# Designing a nanobody against Piscirickettsia YbeD

The target was YbeD from Piscirickettsia, or possibly one domain of it: MKTDNFKELLEENYTWPAEYPFKFIVPKDQIDLVLALFPEQMVKQTPSKKGNYISISCKKWVQSSEAVLALYEQAAQIQGLISL

The starting binder was a nanobody (VHH): QLQLQESGPGLVKPSETLSLTCTVSGGSINLRKYFWGWIRQPPGKGLEWIGHILLDEFTEYNPSLENRVTISVDTSKNQFSLKLSSVTAADTAVYYCARLRPVRPLGGKIKIDYRGQGTLVTVSS

Structure prediction before any mutation:
């Protein structure tokens, strides 16, 4: 149900292709792995108050809901990453 | 079974600081997976999000309140707290602590996962 709801919400809120606002939080020592998901793109990075994490924001042009889901699946392999 | 319980004074004088604690039982505060935060409902009005904390390192507050609000967590006591300074009668409300989760397809919007029973705080002389 949650997976179906996620894709349904994507289809309800976007007409593809579209800019999708990816937002992640990652331990600072994992930042390069996240940046590799967004090659040659403008990525906003904001360190946490204590400096242990970095908040990542990137508006990426994507072709479909499947492309959004695939990027989340790749990101989920990064240890300590939180998807927002 | 995870339970959230608000505690703190039910009466606060104008200009003082409202201070509430949420005690979590039946589970641990997992700062890596969930947001922990506060919402309130003024008399006769809808729910108003106050703010939340993630990882004990990222806080986000309602812009209308951000200059007056502090949310903190004490994982050793399995508690998190709200401080709202310089209160007025407009801050009279039922206050709820909550566990929240993101709804990713909606640009990081937040949904209530669990909520406490709520505690009425009245701001009055």
């Amino acid at each position: 149900m949650k997976t179906d709801n996620f894709k349904e919400l994507l289809e309800e809120n976007y007409t593809w292709p579209a800019e999708y606002p990816f937002k992640f939080i990652v331990p600072k020592d994992q930042i390069d792995l996240v940046l590799a998901l967004f090659p040659e793109q403008m990525v906003k990075q904001t360190p946490s108050k204590k400096g242990n994490y970095i908040s990542i924001s990137c508006k990426k042009w994507v072709q479909s809901s499947e492309a959004v889901l695939a990027l989340y699946e790749q990101a989920a392999q990064i240890q300590g990453l939180i998807s927002l | 079974q995870l339970q959230l319980q608000e505690s703190g004074p039910g009466l606060v004088k104008p200009s003082e600081t409202l201070s509430l604690t949420c005690t979590v039982s039946g589970g641990s505060i997992n700062l890596r997976k969930y947001f922990w935060g506060w919402i309130r409902q003024p008399p006769g009005k809808g729910l108003e999000w106050i703010g939340h904390i993630l990882l004990d390192e990222f806080t986000e507050y309602n812009p209308s309140l951000e200059n007056r609000v502090t949310i903190s967590v004490d994982t050793s006591k399995n508690q998190f707290s709200l401080k709202l300074s310089s209160v007025t009668a407009a801050d009279t409300a039922v206050y709820y602590c909550a566990r929240l989760r993101p709804v990713r397809p909606l640009g990081g919007k937040i949904k209530i996962d669990y909520r406490g029973q709520g505690t009425l705080v009245t701001v009055s002389s």

Each chain is numbered sequentially, with no antibody numbering scheme. All structures and changes in binding were computed, not measured at the bench.

In the starting complex, the binder's CDR2 loop lay against target strand residues I25, Y53 and S55 and the S48–N52 loop. CDR3 reached the target's helical F6, L9 and N13 and its C-terminal L84, while CDR1 met target Y53, G80 and L84. Each step mutated the incumbent, the best design so far, and only improvements were carried forward.

## Step 1: F58D

F58D was predicted to be harmful. The CDR2 phenylalanine had rested against target I25, S48, Y53 and S55, whereas the mutant could not be placed reliably. A short, charged side chain probably suited this partly hydrophobic surface poorly.

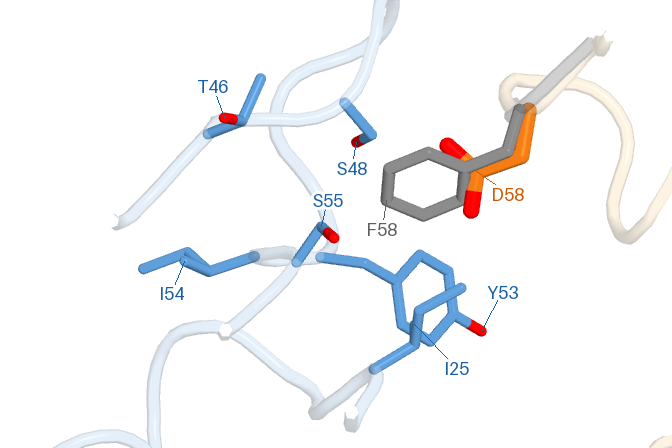
F58D overlaid on the earlier pose near target I25, Y53 and S55, with the old side chain gray, the new orange and target residues blue. The close-ups each come from a single predicted structure, whose polar contacts are dashed; the text follows the consensus of the predictions, so the two can differ.

## Step 2: E57L/F58Y

E57L/F58Y left predicted binding about the same. Leucine gave up the glutamate's hydrogen bonds to the target's S48–N52 loop, and binder L55 lost its packing. Tyrosine hydrogen-bonded to target K23, so gains and losses may have cancelled.

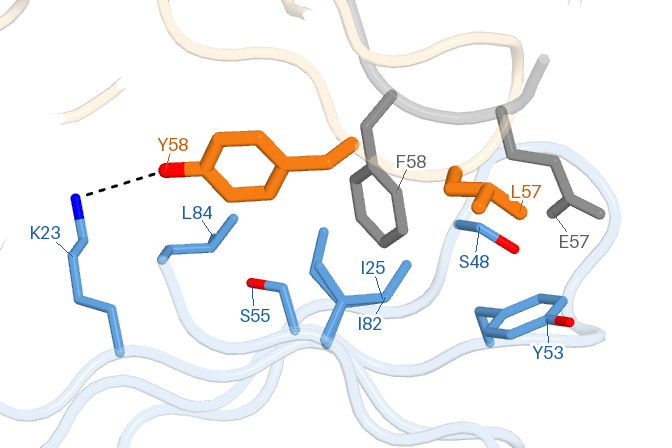
E57L/F58Y beside target K23, I25, S48 and Y53.

## Step 3: D56T/R101Q

D56T/R101Q was predicted to be neutral. It removed both a salt bridge from binder D56 to target K50 and a possible repulsion between binder R101 and target K2. Neither replacement made a lasting contact.

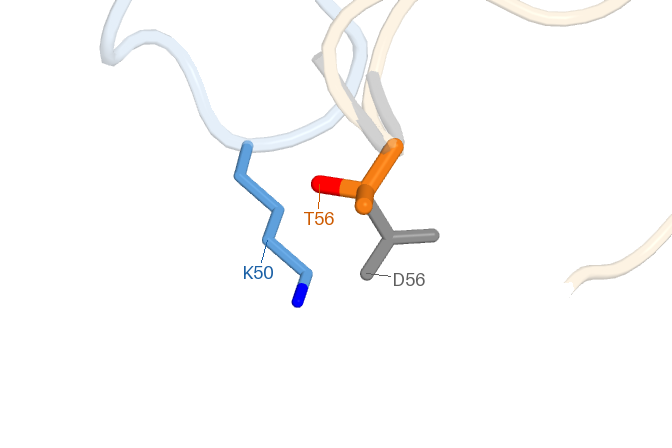
D56T beside target K50.

## Step 4: R104L

R104L, in CDR3, was predicted to be harmless. Leucine still touched target F6, S83 and L84, but contact with Y72 and a backbone hydrogen bond to Y20 disappeared. The arginine's charge appeared dispensable.

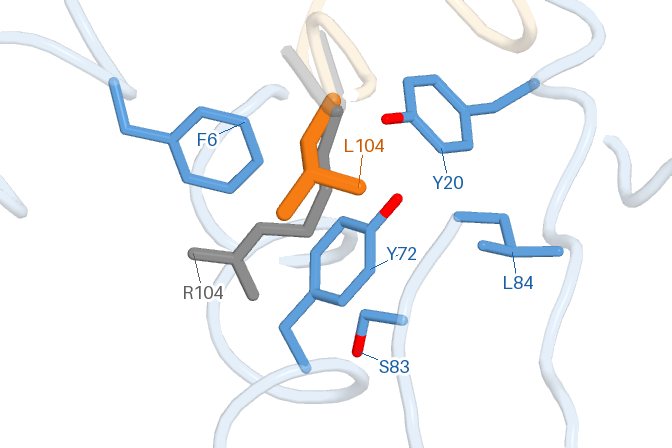
R104L among target F6, Y20, Y72, S83 and L84.

## Step 5: P105G

With P105G, predicted binding hardly moved. Proline had leaned on target F6, L9 and L10; glycine exchanged that packing for a backbone hydrogen bond to target Y14, apparently an even trade.

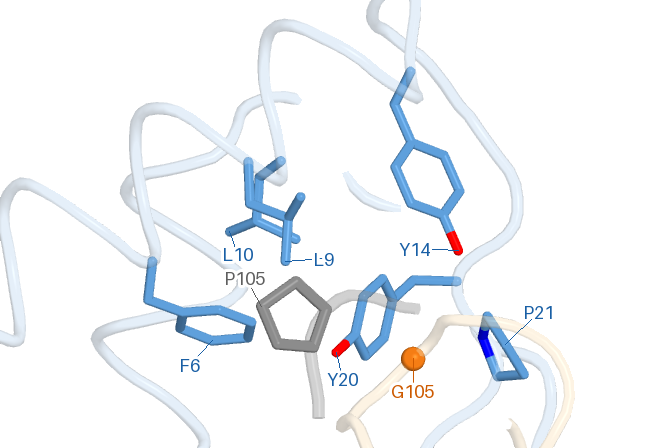
P105G near target F6, L9, L10 and Y14.

## Step 6: L55I/R104L/P105G/G107P

L55I/R104L/P105G/G107P gave a better predicted binder and became the incumbent. Binder I55 retained target Y53 and I82, and L104 nestled against target F6, Y72, S83 and L84. The G105 backbone hydrogen-bonded to target Y14 and Y20, while P107 pressed against target P21, which glycine had only grazed.

R104L and P105G had each been neutral alone. The new proline may have steadied the loop, but no single mutation could be credited.

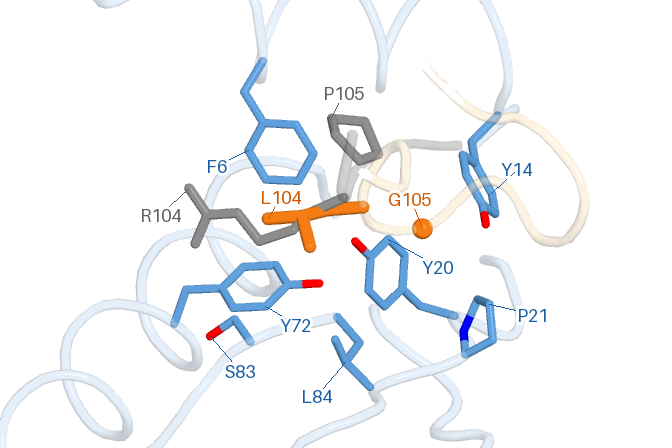
R104L/P105G among target F6, Y14, Y20, Y72 and L84.

## Step 7: F58Y

F58Y alone was predicted to be beneficial and was kept. The ring lost contact with target P47, Y53 and I54 but stayed against I25, S48 and S55, adding a hydrogen bond to that serine. The hydroxyl plausibly suited this partly polar patch; in step 2, E57L or the different background may have masked its benefit.

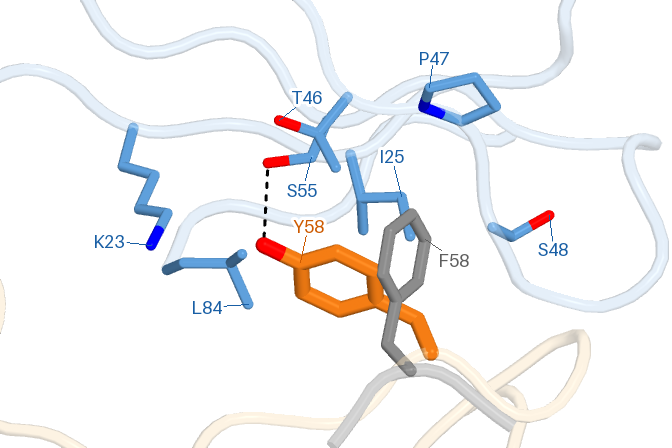
F58Y beside target I25, S48 and S55.

## Step 8: R32Y

R32Y made little difference to predicted binding. The CDR1 arginine had hydrogen-bonded to target Y53, whereas tyrosine merely brushed Y53 and I82, suggesting that the bond mattered little.

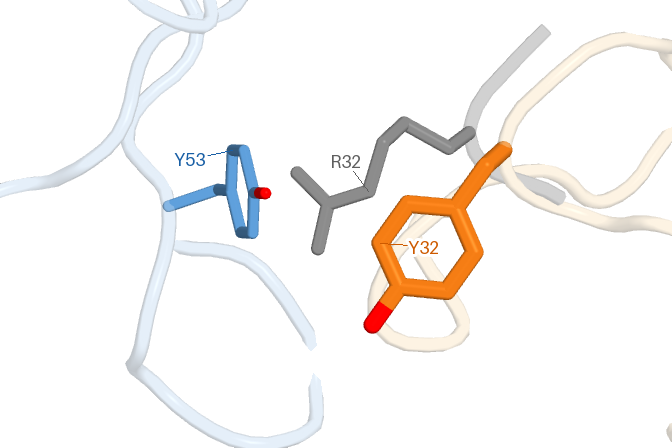
R32Y beside target Y53.

## Step 9: G105L/P107N

G105L/P107N was predicted to be strongly deleterious. The incumbent had backbone hydrogen bonds to target Y14 and Y20 and a proline against target P21; the mutant had no dependable binding geometry. Crowding at binder position 105 or lost rigidity at 107 could have been responsible.

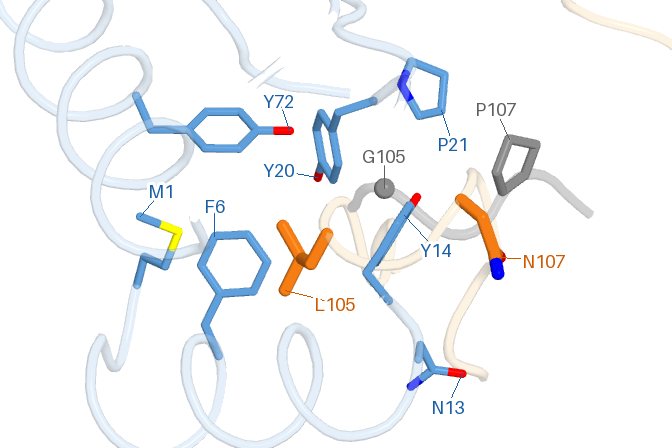
G105L/P107N near target Y14, Y20 and P21.

## Step 10: L106I

L106I was predicted to be neutral. Both isomers lay against target L9 and N13, so this helix surface seemed to accept either branching pattern. A new contact between binder L104 and target M1 brought no evident gain.

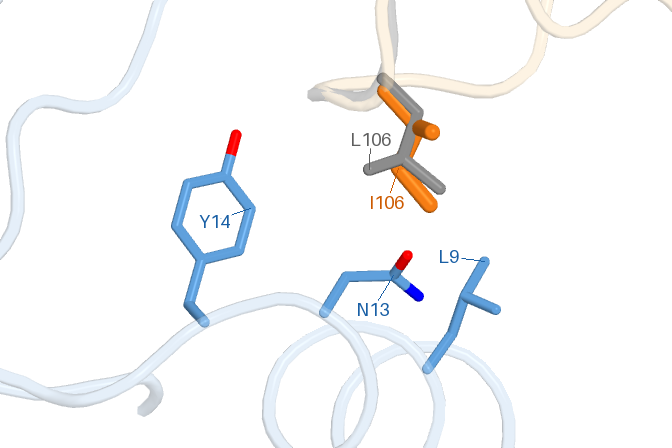
L106I beside target L9, N13 and Y14.

## Step 11: L104F/L106Y

L104F/L106Y produced a poorer predicted binder. Phenylalanine reached target M1 but lost Y72, and tyrosine replaced packing against target L9 and N13 with a hydrogen bond to N13. The larger rings may have fitted less well, though their effects were not separated.

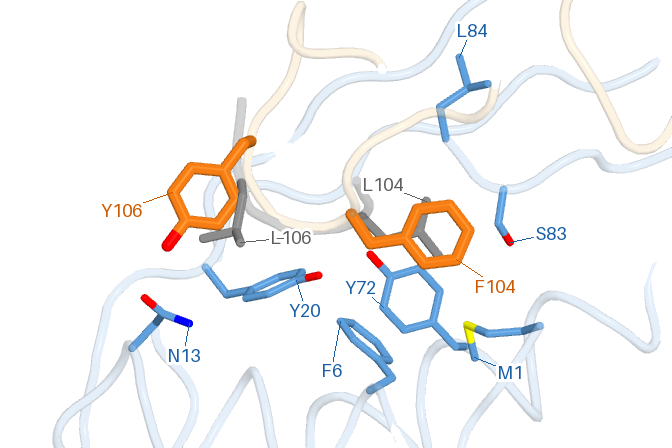
L104F/L106Y among target M1, F6, N13 and Y72.

## Step 12: D56L/L104F

Predicted binding was much weaker with D56L/L104F. In the incumbent, D56 held the target's S48–N52 loop through side-chain and backbone hydrogen bonds; the mutant's placement was uncertain. Leucine's side chain cannot hydrogen-bond, a plausible cause, although L104F may have contributed. The threonine tolerated in step 3 was small and polar, and had been tried before D56 formed this network.

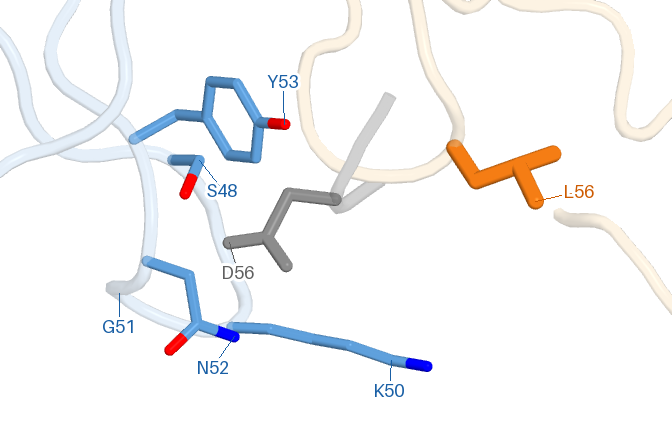
D56L overlaid on the earlier pose near target S48, K50, G51 and N52.

## Step 13: F35H

F35H was predicted to be helpful and entered the incumbent. The CDR1 phenylalanine had contacted target I82 and L84, yet histidine only skimmed L84, and binder E57 lost a salt bridge to target K49. The contacts did not explain the improvement.

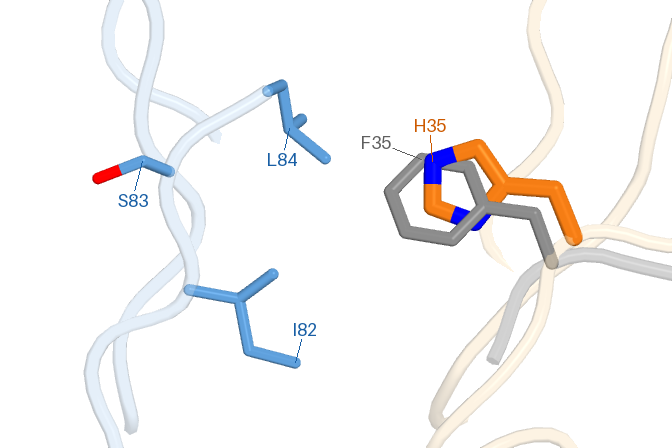
F35H beside target I82, S83 and L84.

## Step 14: Y58F

The reversion Y58F weakened predicted binding. Phenylalanine regained target P47, Y53 and I54 but lost T46 and the hydrogen bond to S55. Together with step 7, this suggested that the hydroxyl was worth more than the extra packing.

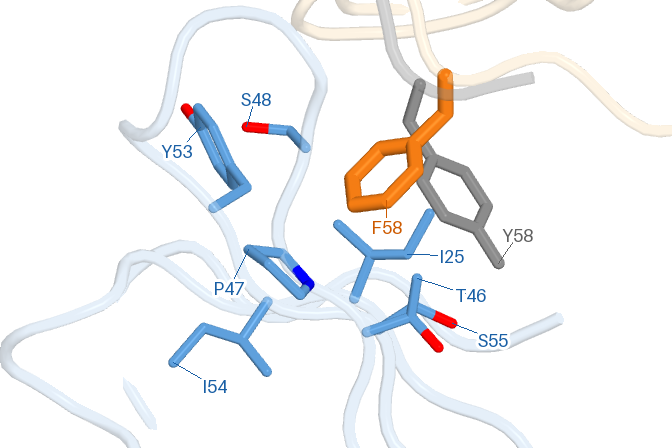
Y58F among target I25, T46, Y53 and S55.

## Step 15: K111Y

K111Y strengthened predicted binding and was carried forward. Neither residue at this CDR3 position consistently touched the target. Elsewhere, binder R32 gained a hydrogen bond to the target G80 backbone and binder I55 lost target I82, leaving no clear explanation.

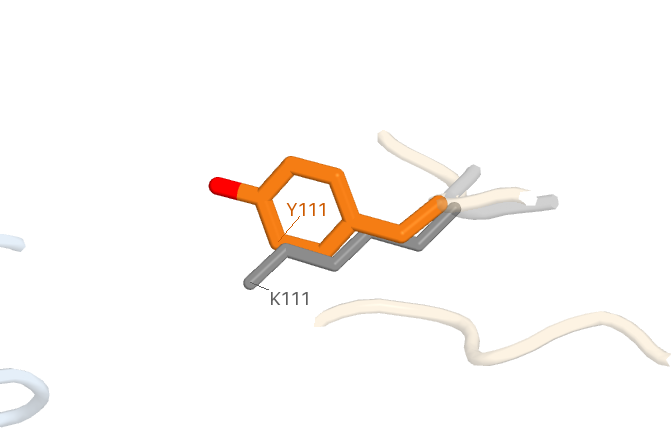
K111Y, with no target residue near enough to draw.

## Step 16: R32Q/Y34D

R32Q/Y34D was predicted to be beneficial, and both mutations were kept. Glutamine gave up the arginine's hydrogen bonds to target Y53 and G80, and binder position 34 had no stable contact before or after. CDR2 contacts also shifted: I55 regained target I82, and D56 gained a hydrogen bond to target S48 while losing its salt bridge to K50. The benefit may therefore have been indirect.

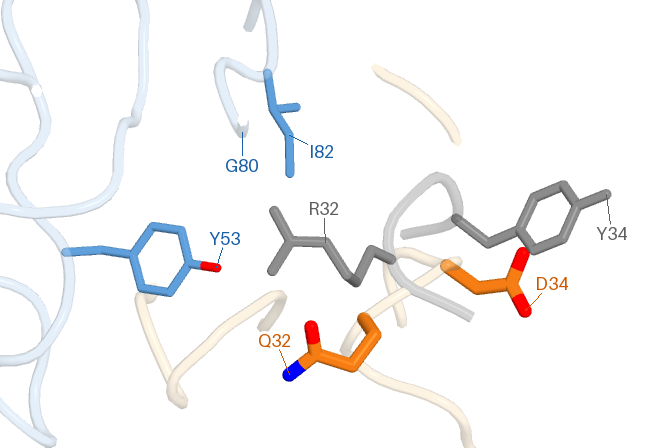
R32Q/Y34D near target Y53, G80 and I82.

## Step 17: N30D

N30D was predicted to be harmless. Neither side chain engaged the target persistently, which probably explained why this CDR1 position tolerated a charge.

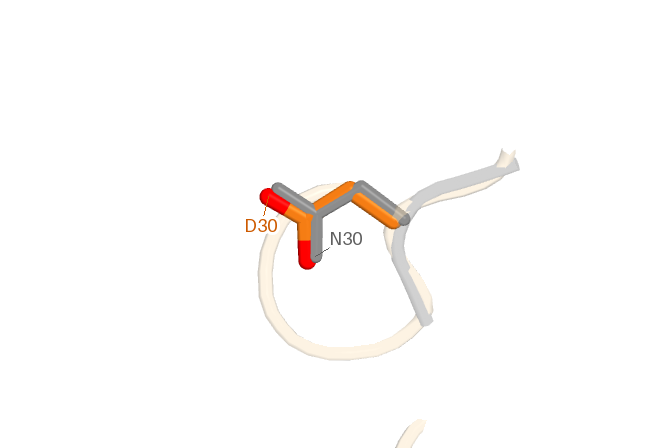
N30D, with no target residue within drawing range.

## Step 18: L106T

L106T gave a far poorer predicted binder. Threonine failed to maintain the leucine's contacts with target L9 and N13, and binder L54 lost target L84. Since isoleucine had been tolerated, the position seemed to need a larger, more hydrophobic side chain than threonine.

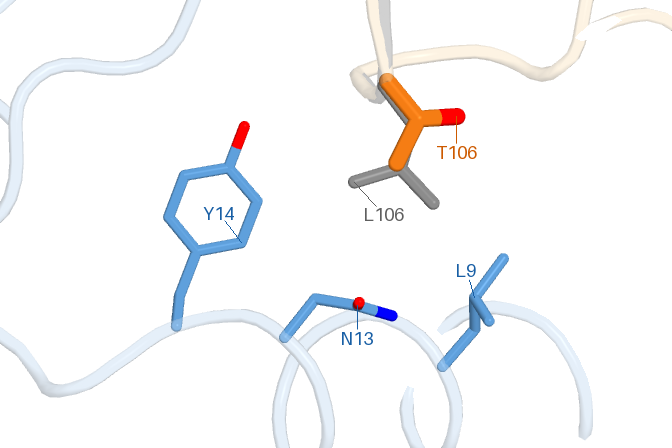
L106T beside target L9, N13 and Y14.

## The final design

The best design came from step 16 and was a far better predicted binder than the start. It carried R32Q/Y34D/F35H/L55I/F58Y/R104L/P105G/G107P/K111Y, and its interface was modelled with confidence.

Its sequence was: QLQLQESGPGLVKPSETLSLTCTVSGGSINLQKDHWGWIRQPPGKGLEWIGHILIDEYTEYNPSLENRVTISVDTSKNQFSLKLSSVTAADTAVYYCARLRPVLGLPGKIYIDYRGQGTLVTVSS

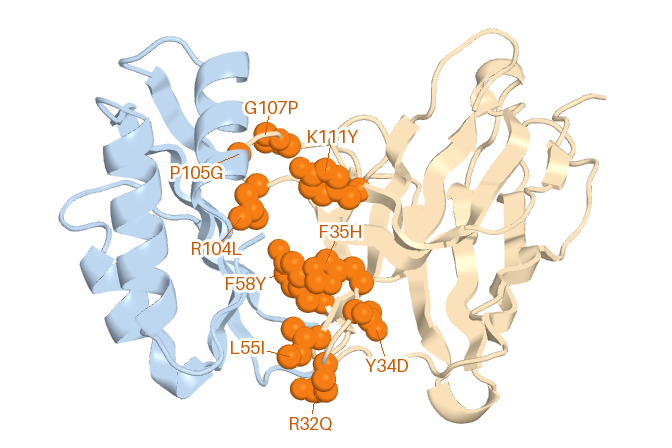
The final complex, with the target pale blue, the binder pale orange and side chains changed from the start as orange spheres.

## What this target wants from a binder

In CDR2, the predictions favored tyrosine at 58, with its ring against target I25 and hydrogen bonds to target K23 and S55. They also favored retaining the small, polar D56 against the target's S48–N52 loop. Around these, aliphatic binder residues L54 and I55 covered target I25, Y53, I82 and L84, while binder E57 and E60 paired with target K50 and K23.

In CDR3, the favored arrangement was leucine at 104 against target F6, Y72 and L84, glycine at 105 offering its backbone to target Y14 and Y20, leucine or isoleucine at 106 against target L9 and N13, and proline at 107 on target P21. Direct CDR1 contacts appeared dispensable.

The predictions argued against aspartate or phenylalanine at binder position 58 and, strongly, threonine at 106. G105L/P107N, D56L/L104F and L104F/L106Y were also disfavored, though only tested as pairs.